# Refining a nanobody against bis(5'-nucleosyl)-tetraphosphatase

The target is bis(5'-nucleosyl)-tetraphosphatase (symmetrical) from Actinomycetota.

Target sequence: MEGLKRSSMDDVGFIKEKLKTRLTPRHFEHSLGTARTAADMAHAYGLDEEKAYLAGLLHDYAKSMSGAEQLAAAAKFGIEANPVEREAPYLLHSELGACMVKEELGIVDREILDAIAYHTIGSCSMTDFDKIIYIADMIEPGRAYPGLDRLRHMALEGLDEVFREAYAHSLAHLIRARKLIHPITVEVWNRLVAQEHGRLL

Starting nanobody, numbered sequentially along the chain: QVQLQESGGGLVQAGGSLRLSCVASGRISRGFPMVWFRQAPGKERKFVAAILPYTTWYAESVKGRFTISRDNAKNTVHLQMNSLKPEDTAVYYCHSKDPRENLSYWGKGTQVTVSS

Modelled complex:
Amino acid sequence: MEGLKRSSMDDVGFIKEKLKTRLTPRHFEHSLGTARTAADMAHAYGLDEEKAYLAGLLHDYAKSMSGAEQLAAAAKFGIEANPVEREAPYLLHSELGACMVKEELGIVDREILDAIAYHTIGSCSMTDFDKIIYIADMIEPGRAYPGLDRLRHMALEGLDEVFREAYAHSLAHLIRARKLIHPITVEVWNRLVAQEHGRLL
Amino acid sequence: QVQLQESGGGLVQAGGSLRLSCVASGRISRGFPMVWFRQAPGKERKFVAAILPYTTWYAESVKGRFTISRDNAKNTVHLQMNSLKPEDTAVYYCHSKDPRENLSYWGKGTQVTVSS
Repeated sequence: MEGLKRSSMDDVGFIKEKLKTRLTPRHFEHSLGTARTAADMAHAYGLDEEKAYLAGLLHDYAKSMSGAEQLAAAAKFGIEANPVEREAPYLLHSELGACMVKEELGIVDREILDAIAYHTIGSCSMTDFDKIIYIADMIEPGRAYPGLDRLRHMALEGLDEVFREAYAHSLAHLIRARKLIHPITVEVWNRLVAQEHGRLL
Repeated sequence: QVQLQESGGGLVQAGGSLRLSCVASGRISRGFPMVWFRQAPGKERKFVAAILPYTTWYAESVKGRFTISRDNAKNTVHLQMNSLKPEDTAVYYCHSKDPRENLSYWGKGTQVTVSS
């Protein structure tokens, strides 16, 4: 709160009211948790806390839409869904969210928009700011799943290490649940493994 | 330069309560994460709870039973432990890390023993 100016606090209040019209109550509470967690991580790592709060708050802007609505919105924005995205439309919500936040809220900050766009699948080009939003989404106080305690501990120890572990956790979950794996996921994981071994891909 | 000192440990019956305190001396920023860990005999040190400027985090095994809080005026973090179980028996450590400067601070620990 004290890190935001009064006009910024009014803007956040407006954004929260807009989110309530777009998200289910459960998805809204998750967005609040992610926003707060992202701000805490940004503080710990010397990144912009206000931007992290806002990116976390907005990351699931398109989450409460049905799969059919997400496919229709993708077409509207000129996003051509690949076969994996057609079968699992929820994978589109991060890129759609960035488009809709820009169009409906007038947010043009590329750091915020990229963090929203990359938060579900990741990207080979993720910055530290992008990683913070990805991780905050997974560890916010409302989450509950096996391995969460370890990720929360790691989140306070080092950003690249926790991101690699969080990404591994997500991939392992997809495999155990027999879910489709987005082609970008393979590229991101391979780069993380190469980086761990001191190599570039 | 920074020192963390835990207190409040002891022996308690299952179902009982204890309140741990961690007093920080030196130049710990009030915005730094303050974390409780615990270590049972022969086991790895495990995360218990953290308090940060905007959130608190809890290990699943303690969620709903433990409450972490901060008194910035006294530079103190508390862990209120209710409904204690024998598996909560451990040495409890207070921890703070500044990842910007890669500086890590640990207290000496306080023993908590929960008898059945």

All structures here are predictions, and every effect on binding is computed from them, not measured.

## CDR2 and the helix around target Asp40

The first candidate changes binder glycine 31 to tryptophan, threonine 55 to glutamate and lysine 97 to tyrosine. Gly31 grazes target His43, Thr55 hydrogen-bonds to target Asp40, and Lys97 forms a salt bridge with target Glu157. Predicted affinity falls sharply, and no reliable pose emerges. Placing a carboxylate beside Asp40 and removing the salt bridge are both plausible causes.

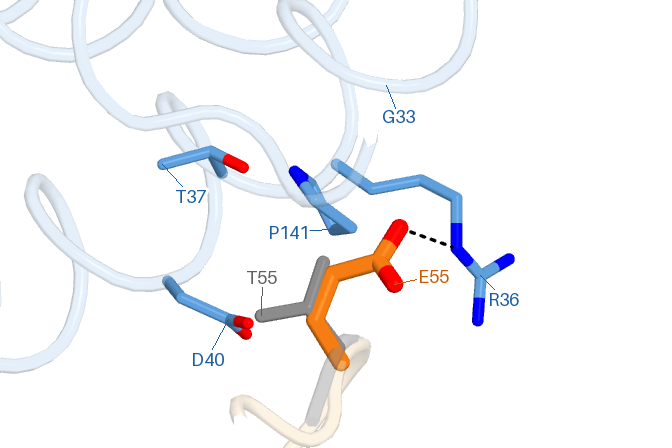
Threonine 55 (gray) to glutamate (orange), with target residues including Arg36, Asp40 and Pro141 in blue. Dashes in these pictures mark polar contacts in a single prediction; the text goes by what most predictions agree on, which may be fewer bonds.

The next changes leucine 52 to arginine and proline 99 to tyrosine. Leu52 rests against target Asp40, and Pro99 against target Ala44 and Tyr45. The calculation strongly disfavors the pair and cannot place the binder confidently. Either larger side chain may crowd its site.

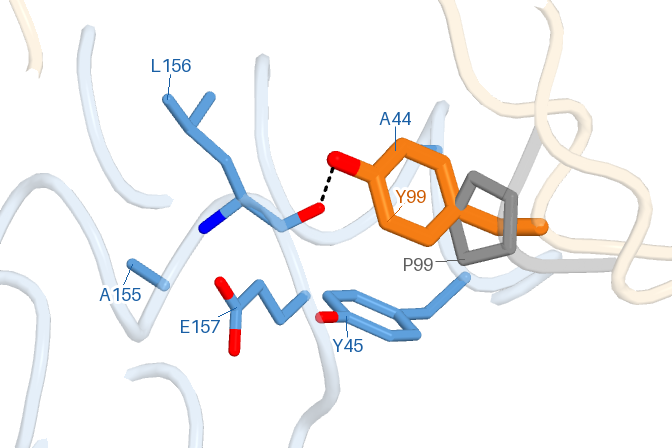
Proline 99 to tyrosine, near target Ala44, Tyr45 and Leu156.

Threonine 55 to valine comes with histidine 95 to asparagine. The original side chains hydrogen-bond to target Asp40 and Glu157, respectively. This candidate is predicted to improve binding and replaces the starting design as the reference, on which further replacements are made. Val55 keeps a backbone bond to Asp40 and adds target Thr37 to its packing against Arg36 and Pro141, while binder Trp57 gains a bond to the backbone of target Ile139. Asn95 makes no steady contact, so nonpolar packing by valine seems the likelier benefit.

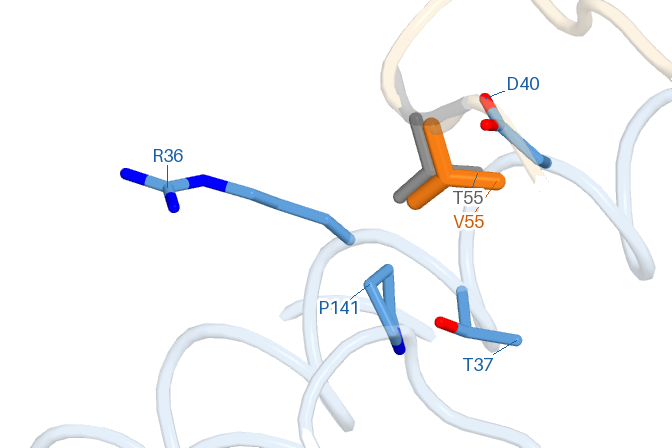
Threonine 55 to valine, among target Arg36, Thr37, Asp40 and Pro141.

Next come proline 53 to tyrosine and tryptophan 57 to glycine. Pro53 touches target Asp40, while Trp57 lies against target Ile139, Pro141, Arg152 and Leu156. Predicted affinity falls steeply, with no dependable pose. Glycine cannot cover the surface that the broad indole ring did, which probably matters, although Tyr53 may contribute.

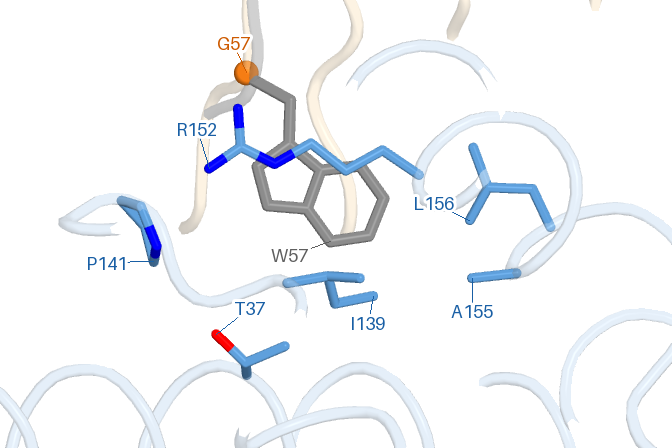
Tryptophan 57 to glycine, overlaid on the earlier pose beside target Ile139, Pro141, Arg152 and Leu156.

Another candidate changes tyrosine 54 to glutamate and tyrosine 58 to arginine. Tyr54 contacts target Arg36, Ala39 and Asp40, whereas Tyr58 only brushes target Asp149 and Arg152. Predicted affinity is essentially unchanged, and the reference stays. Glu54 loses Ala39 but keeps the other packing and the backbone bond to Asp40, suggesting that the ring is dispensable.

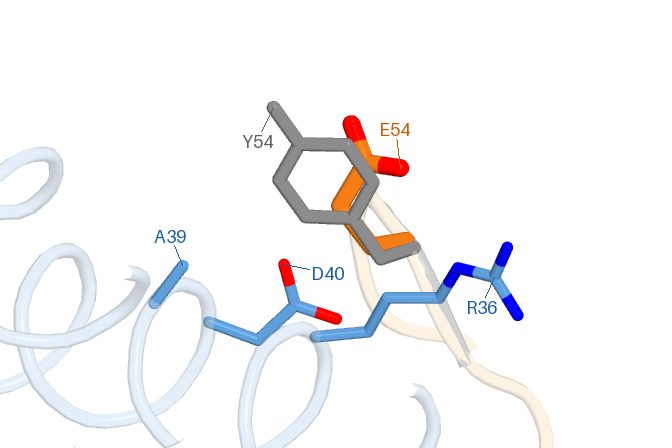
Tyrosine 54 to glutamate, beside target Arg36, Ala39 and Asp40.

## The loops around target His43, Tyr45 and Leu156

Proline 33 to glutamate, valine 55 to glutamine and arginine 100 to tryptophan are tried together. Pro33 touches target Leu156, Val55 sits by target Arg36, Thr37 and Pro141, and Arg100 lies along target Tyr45 and Gly46. The set is predicted to impair binding severely, leaving the pose uncertain. Polar groups at nonpolar contacts may be responsible, as may the bulky tryptophan.

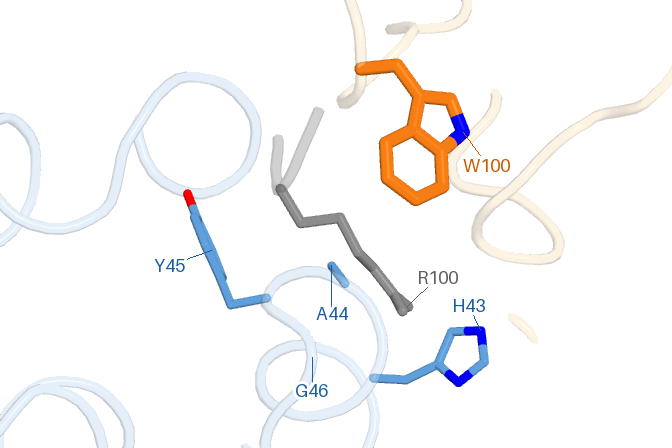
Arginine 100 to tryptophan, overlaid on the earlier pose along target His43 to Gly46.

Leucine 52 to serine is paired with aspartate 98 to serine. Leu52 contacts target Asp40, and Asp98 scarcely reaches target Ala44. The calculation strongly disfavors this candidate. Ser52 still touches Asp40, but binder Trp57 loses its bond to target Ile139 and its packing against Leu156, and binder Val55 loses target Thr37. Leucine may therefore brace its neighbors.

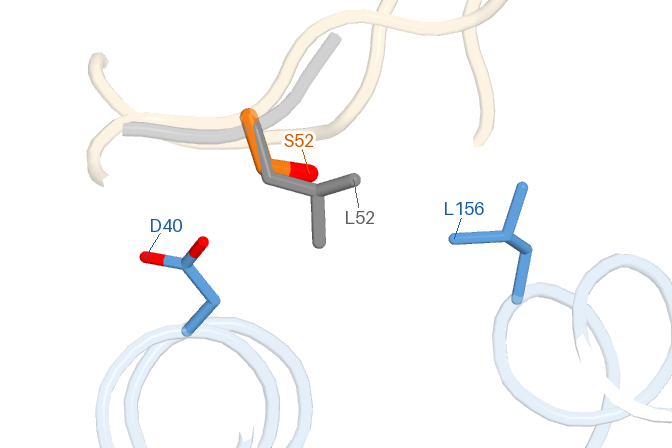
Leucine 52 to serine, with target Asp40 and Leu156.

The next set is phenylalanine 32 to asparagine, proline 99 to phenylalanine and arginine 100 to tryptophan. Phe32 grazes target His43, while Pro99 and Arg100 cover target Ala44 to Gly46. Predicted affinity falls far below the reference, and no pose is trustworthy. Adjacent large rings may not fit where this target helix ends.

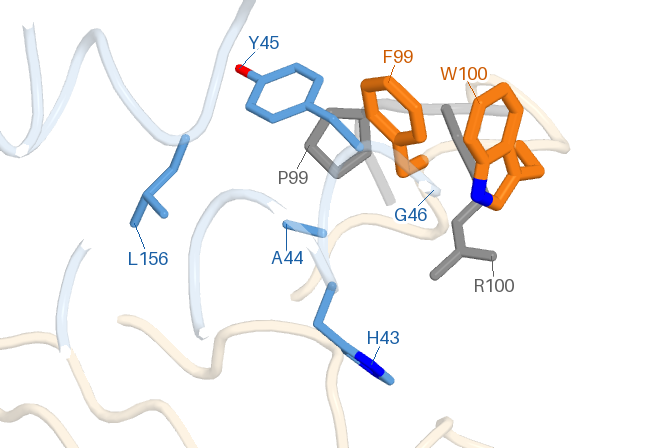
Arginine 100 to tryptophan and proline 99 to phenylalanine, overlaid on the earlier pose near target Ala44, Tyr45 and Gly46.

Arginine 30 to lysine joins proline 53 to lysine and proline 99 to valine. Arg30 has no steady contact, Pro53 touches target Asp40, and Pro99 touches target Ala44 and Tyr45. The combination is predicted to boost binding and becomes the reference. Lys53 forms a salt bridge with target Glu49, and the backbones of Lys53 and Lys30 bond to target Asp40 and His43, respectively. Val99 keeps proline's contacts and adds target Glu157. Lysine plausibly suits position 53 by offering an acidic patch both a positive charge and the backbone NH that proline lacks, but no replacement is isolated.

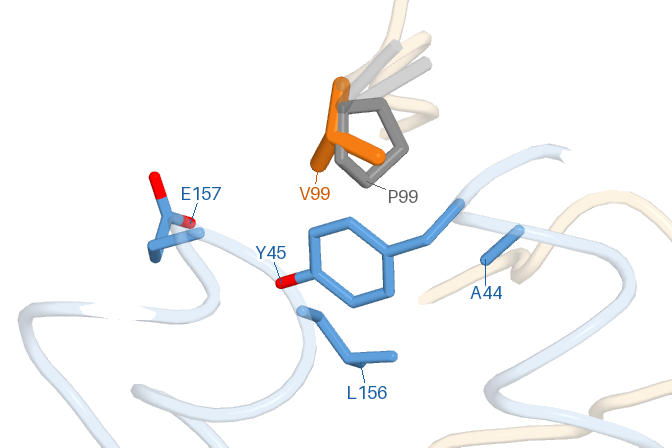
Proline 99 to valine, among target Ala44, Tyr45, Leu156 and Glu157.

## The surface from target Asp40 across to Asp149 and Leu156

Glycine 31 to phenylalanine and alanine 59 to lysine alter residues that only skim target His43 and Asp149, respectively. Predicted affinity holds level, and neither is kept. Phe31 remains peripheral. Binder Lys59 and Phe47 now pack against Asp149, but binder Glu60 loses its backbone bond there, so the changes may cancel.

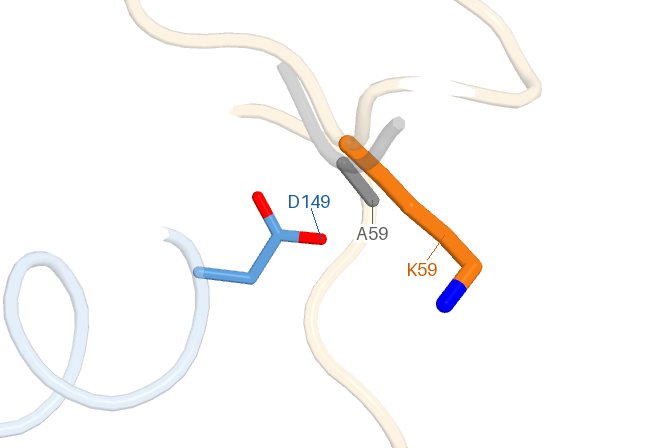
Alanine 59 to lysine, beside target Asp149.

Alanine 50 to valine accompanies tyrosine 54 to tryptophan. Ala50 lightly touches target Leu156, and Tyr54 lies against target Arg36, Ala39 and Asp40. The pair is predicted to diminish binding. Val50 packs against Leu156, while Trp54 loses Ala39. Glu54 lost that same contact without evident cost, so the contacts do not explain this result.

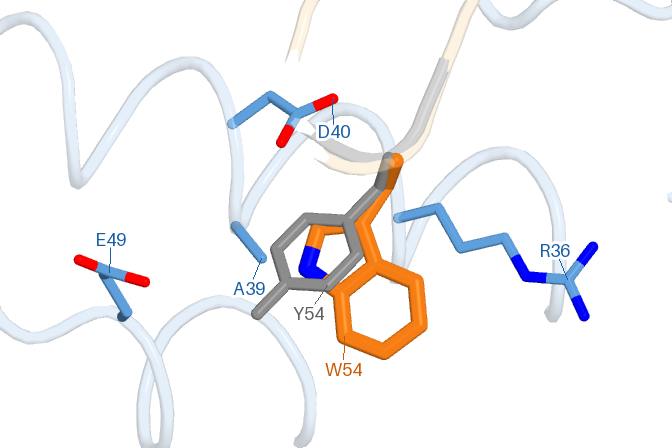
Tyrosine 54 to tryptophan, with target Arg36, Ala39, Asp40 and Glu49.

Proline 33 to serine and leucine 52 to histidine replace residues resting on target Leu156 and Asp40, respectively. Predicted affinity falls markedly. Binder His52 and Val99 gain contact with Leu156, but Ser33 hardly reaches it and binder Trp57 loses it; Val99 also leaves target Glu157. The new packing appears to be a poor substitute for the old.

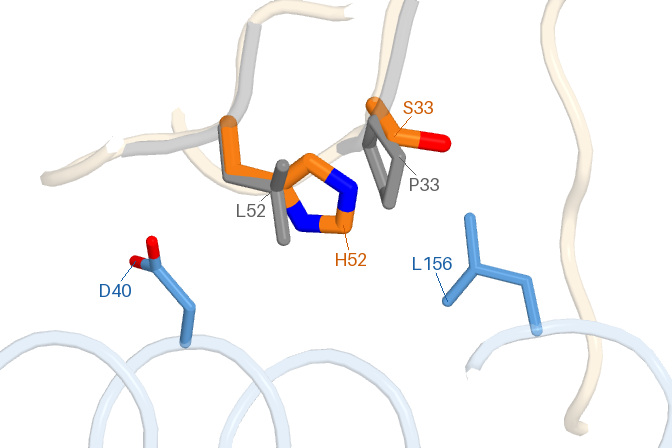
Leucine 52 to histidine and proline 33 to serine, with target Asp40 and Leu156.

The following candidate changes leucine 52 to isoleucine, tyrosine 54 to alanine and arginine 100 to leucine. Leu52 and Tyr54 both touch target Asp40, and Arg100 meets target Tyr45 and Gly46. The calculation heavily disfavors it and finds no convincing pose. Altered branching and shorter side chains may loosen CDR2 and CDR3 at once.

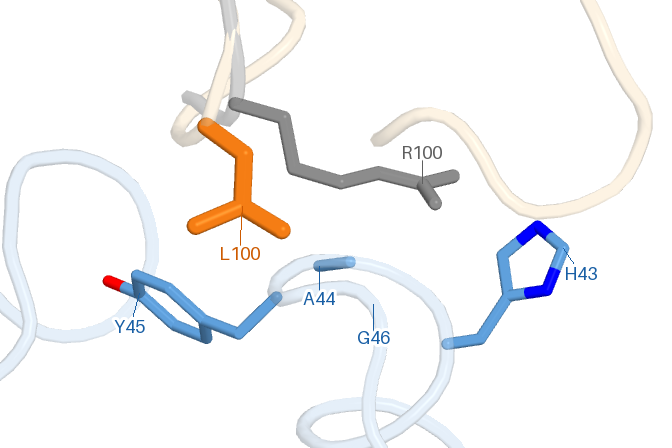
Arginine 100 to leucine, overlaid on the earlier pose along target His43 to Gly46.

Phenylalanine 32 to leucine, proline 33 to methionine and threonine 56 to serine come next. Phe32 now rests on target His43 and Pro33 on target Leu156, while Thr56 grazes target Pro141. Predicted affinity falls. Met33 adds target Ala44, but Leu32 makes no steady contact, a loss that may outweigh the gain. Ser56 stays marginal.

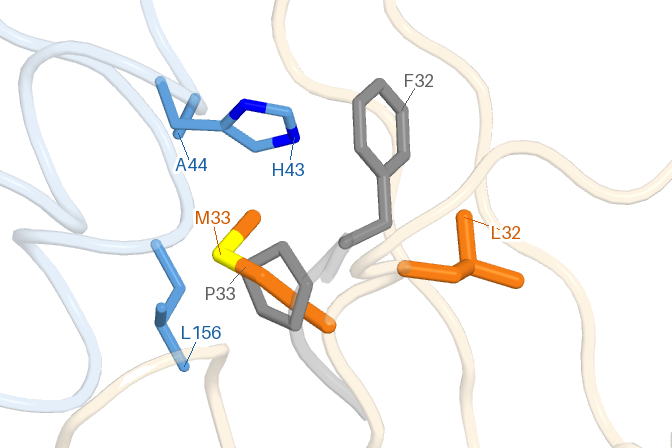
Proline 33 to methionine and phenylalanine 32 to leucine, with target His43, Ala44 and Leu156.

Tryptophan 57 to methionine is combined with arginine 100 to tyrosine. Trp57 spans target Ile139, Pro141, Arg152 and Leu156, and Arg100 covers target Tyr45 and Gly46. The pair is predicted to impair binding greatly. Tyr100 keeps its packing and adds a backbone bond to target Ala44, whereas Met57 loses Pro141, Leu156 and the bond to Ile139. Methionine, narrower and lacking the indole NH, is the likelier cause.

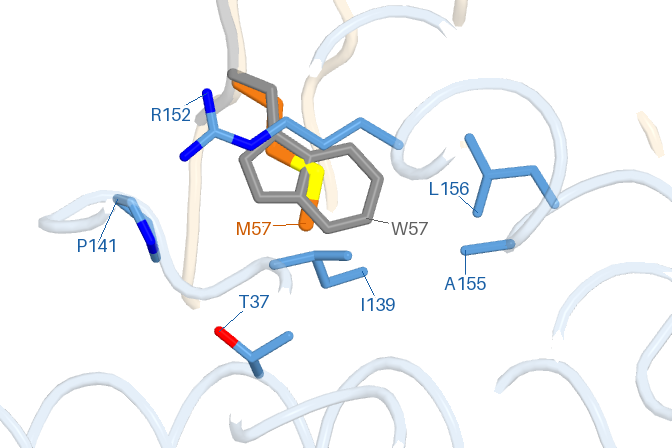
Tryptophan 57 to methionine, among target Ile139, Pro141, Arg152 and Leu156.

## Polar contacts at target Glu157, Glu49 and His43

Tyrosine 58 to leucine comes with asparagine 95 to histidine, restoring the starting residue there. Tyr58 brushes target Asp149 and Arg152, and Asn95 has no steady partner. The calculation favors this candidate, which becomes the reference. His95 again hydrogen-bonds to target Glu157, and binder Pro33, Phe47 and Leu52 gain packing against target Ala44, His153 and Leu156, respectively. Leu58 remains peripheral, so histidine's longer reach is the simpler explanation, though leucine could act indirectly.

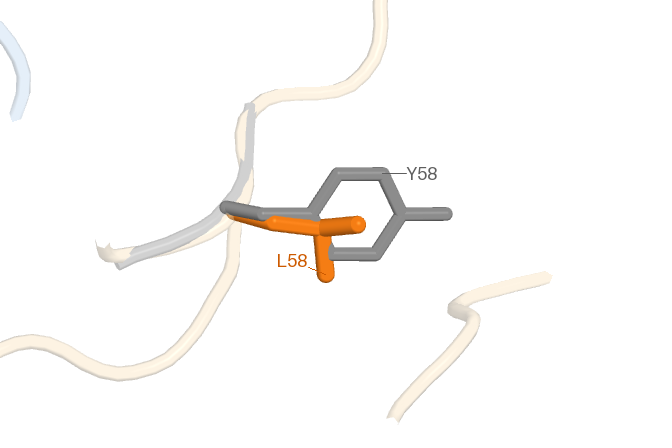
Tyrosine 58 to leucine, with no target residue close enough to draw.

Glycine 31 to arginine is tried with lysine 53 to arginine. Gly31 skims target His43, and Lys53 pairs with target Glu49. Predicted affinity barely moves, so the reference stands. Arg31 engages His43, and Arg53 forms salt bridges with both target Asp40 and Glu49. The cost of ordering and desolvating long charged side chains may offset these contacts.

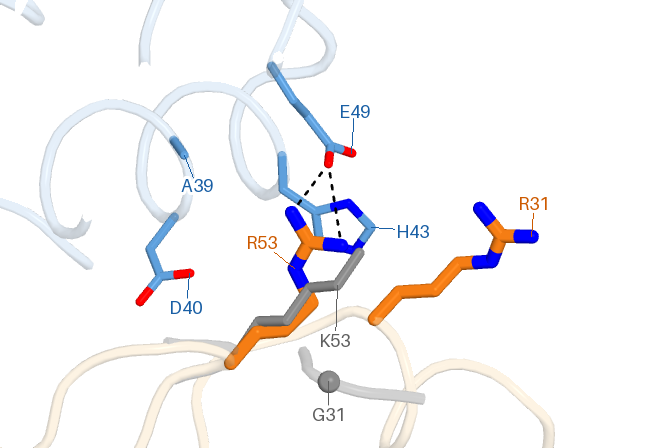
Lysine 53 to arginine and glycine 31 to arginine, near target Asp40, His43 and Glu49.

Leucine 52 to glutamine joins valine 55 to isoleucine and arginine 100 to lysine. Leu52 touches target Asp40 and Leu156, Val55 touches target Arg36 and Pro141, and Arg100 hydrogen-bonds to the backbone of target His43 and Ala44. The set is predicted to diminish binding. Packing persists and Ile55 adds target Thr37, but Lys100 lacks arginine's bonds and binder Trp57 loses its bond to target Ile139. These losses probably outweigh a new bond from binder Tyr54 to target Glu49.

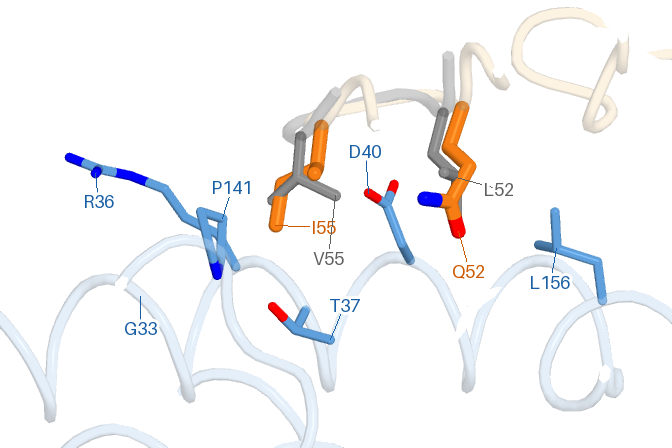
Valine 55 to isoleucine and leucine 52 to glutamine, near target Arg36, Thr37, Asp40, Pro141 and Leu156.

## The whole interface

The best design carries arginine 30 to lysine, proline 53 to lysine, threonine 55 to valine, tyrosine 58 to leucine and proline 99 to valine. The calculation strongly favors it over the start and models its interface confidently.

Final sequence: QVQLQESGGGLVQAGGSLRLSCVASGRISKGFPMVWFRQAPGKERKFVAAILKYVTWLAESVKGRFTISRDNAKNTVHLQMNSLKPEDTAVYYCHSKDVRENLSYWGKGTQVTVSS

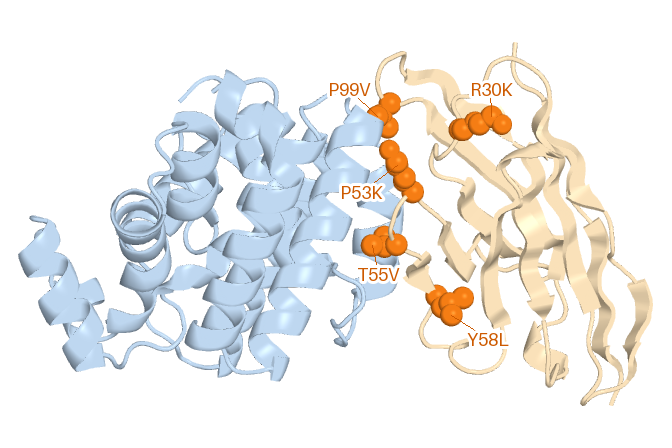
The final complex, with the target pale blue, the binder pale orange and side chains that differ from the start as orange spheres.

Because replacements always come in groups, preferences at single positions are inferences. In the binder's CDR2, the predictions favor tryptophan at 57 to cover target Ile139, Pro141, Arg152 and Leu156, with leucine at 52 and CDR1's Pro33 also meeting Leu156. They favor a compact nonpolar residue at 55, a positive one at 53 facing target Glu49, and backbone bonds from positions 53 to 55 to target Asp40. In CDR3, they favor His95 and Lys97 at target Glu157, a small nonpolar residue at 99, and arginine at 100 to bond with the target backbone.

Binder positions 31, 54, 58 and 59 tolerate some variation, but extra contacts alone do not ensure higher predicted affinity. The predictions argue against shrinking Trp57, replacing Pro33, Leu52 or Arg100, placing long polar side chains at 55, and putting aromatic rings at 99.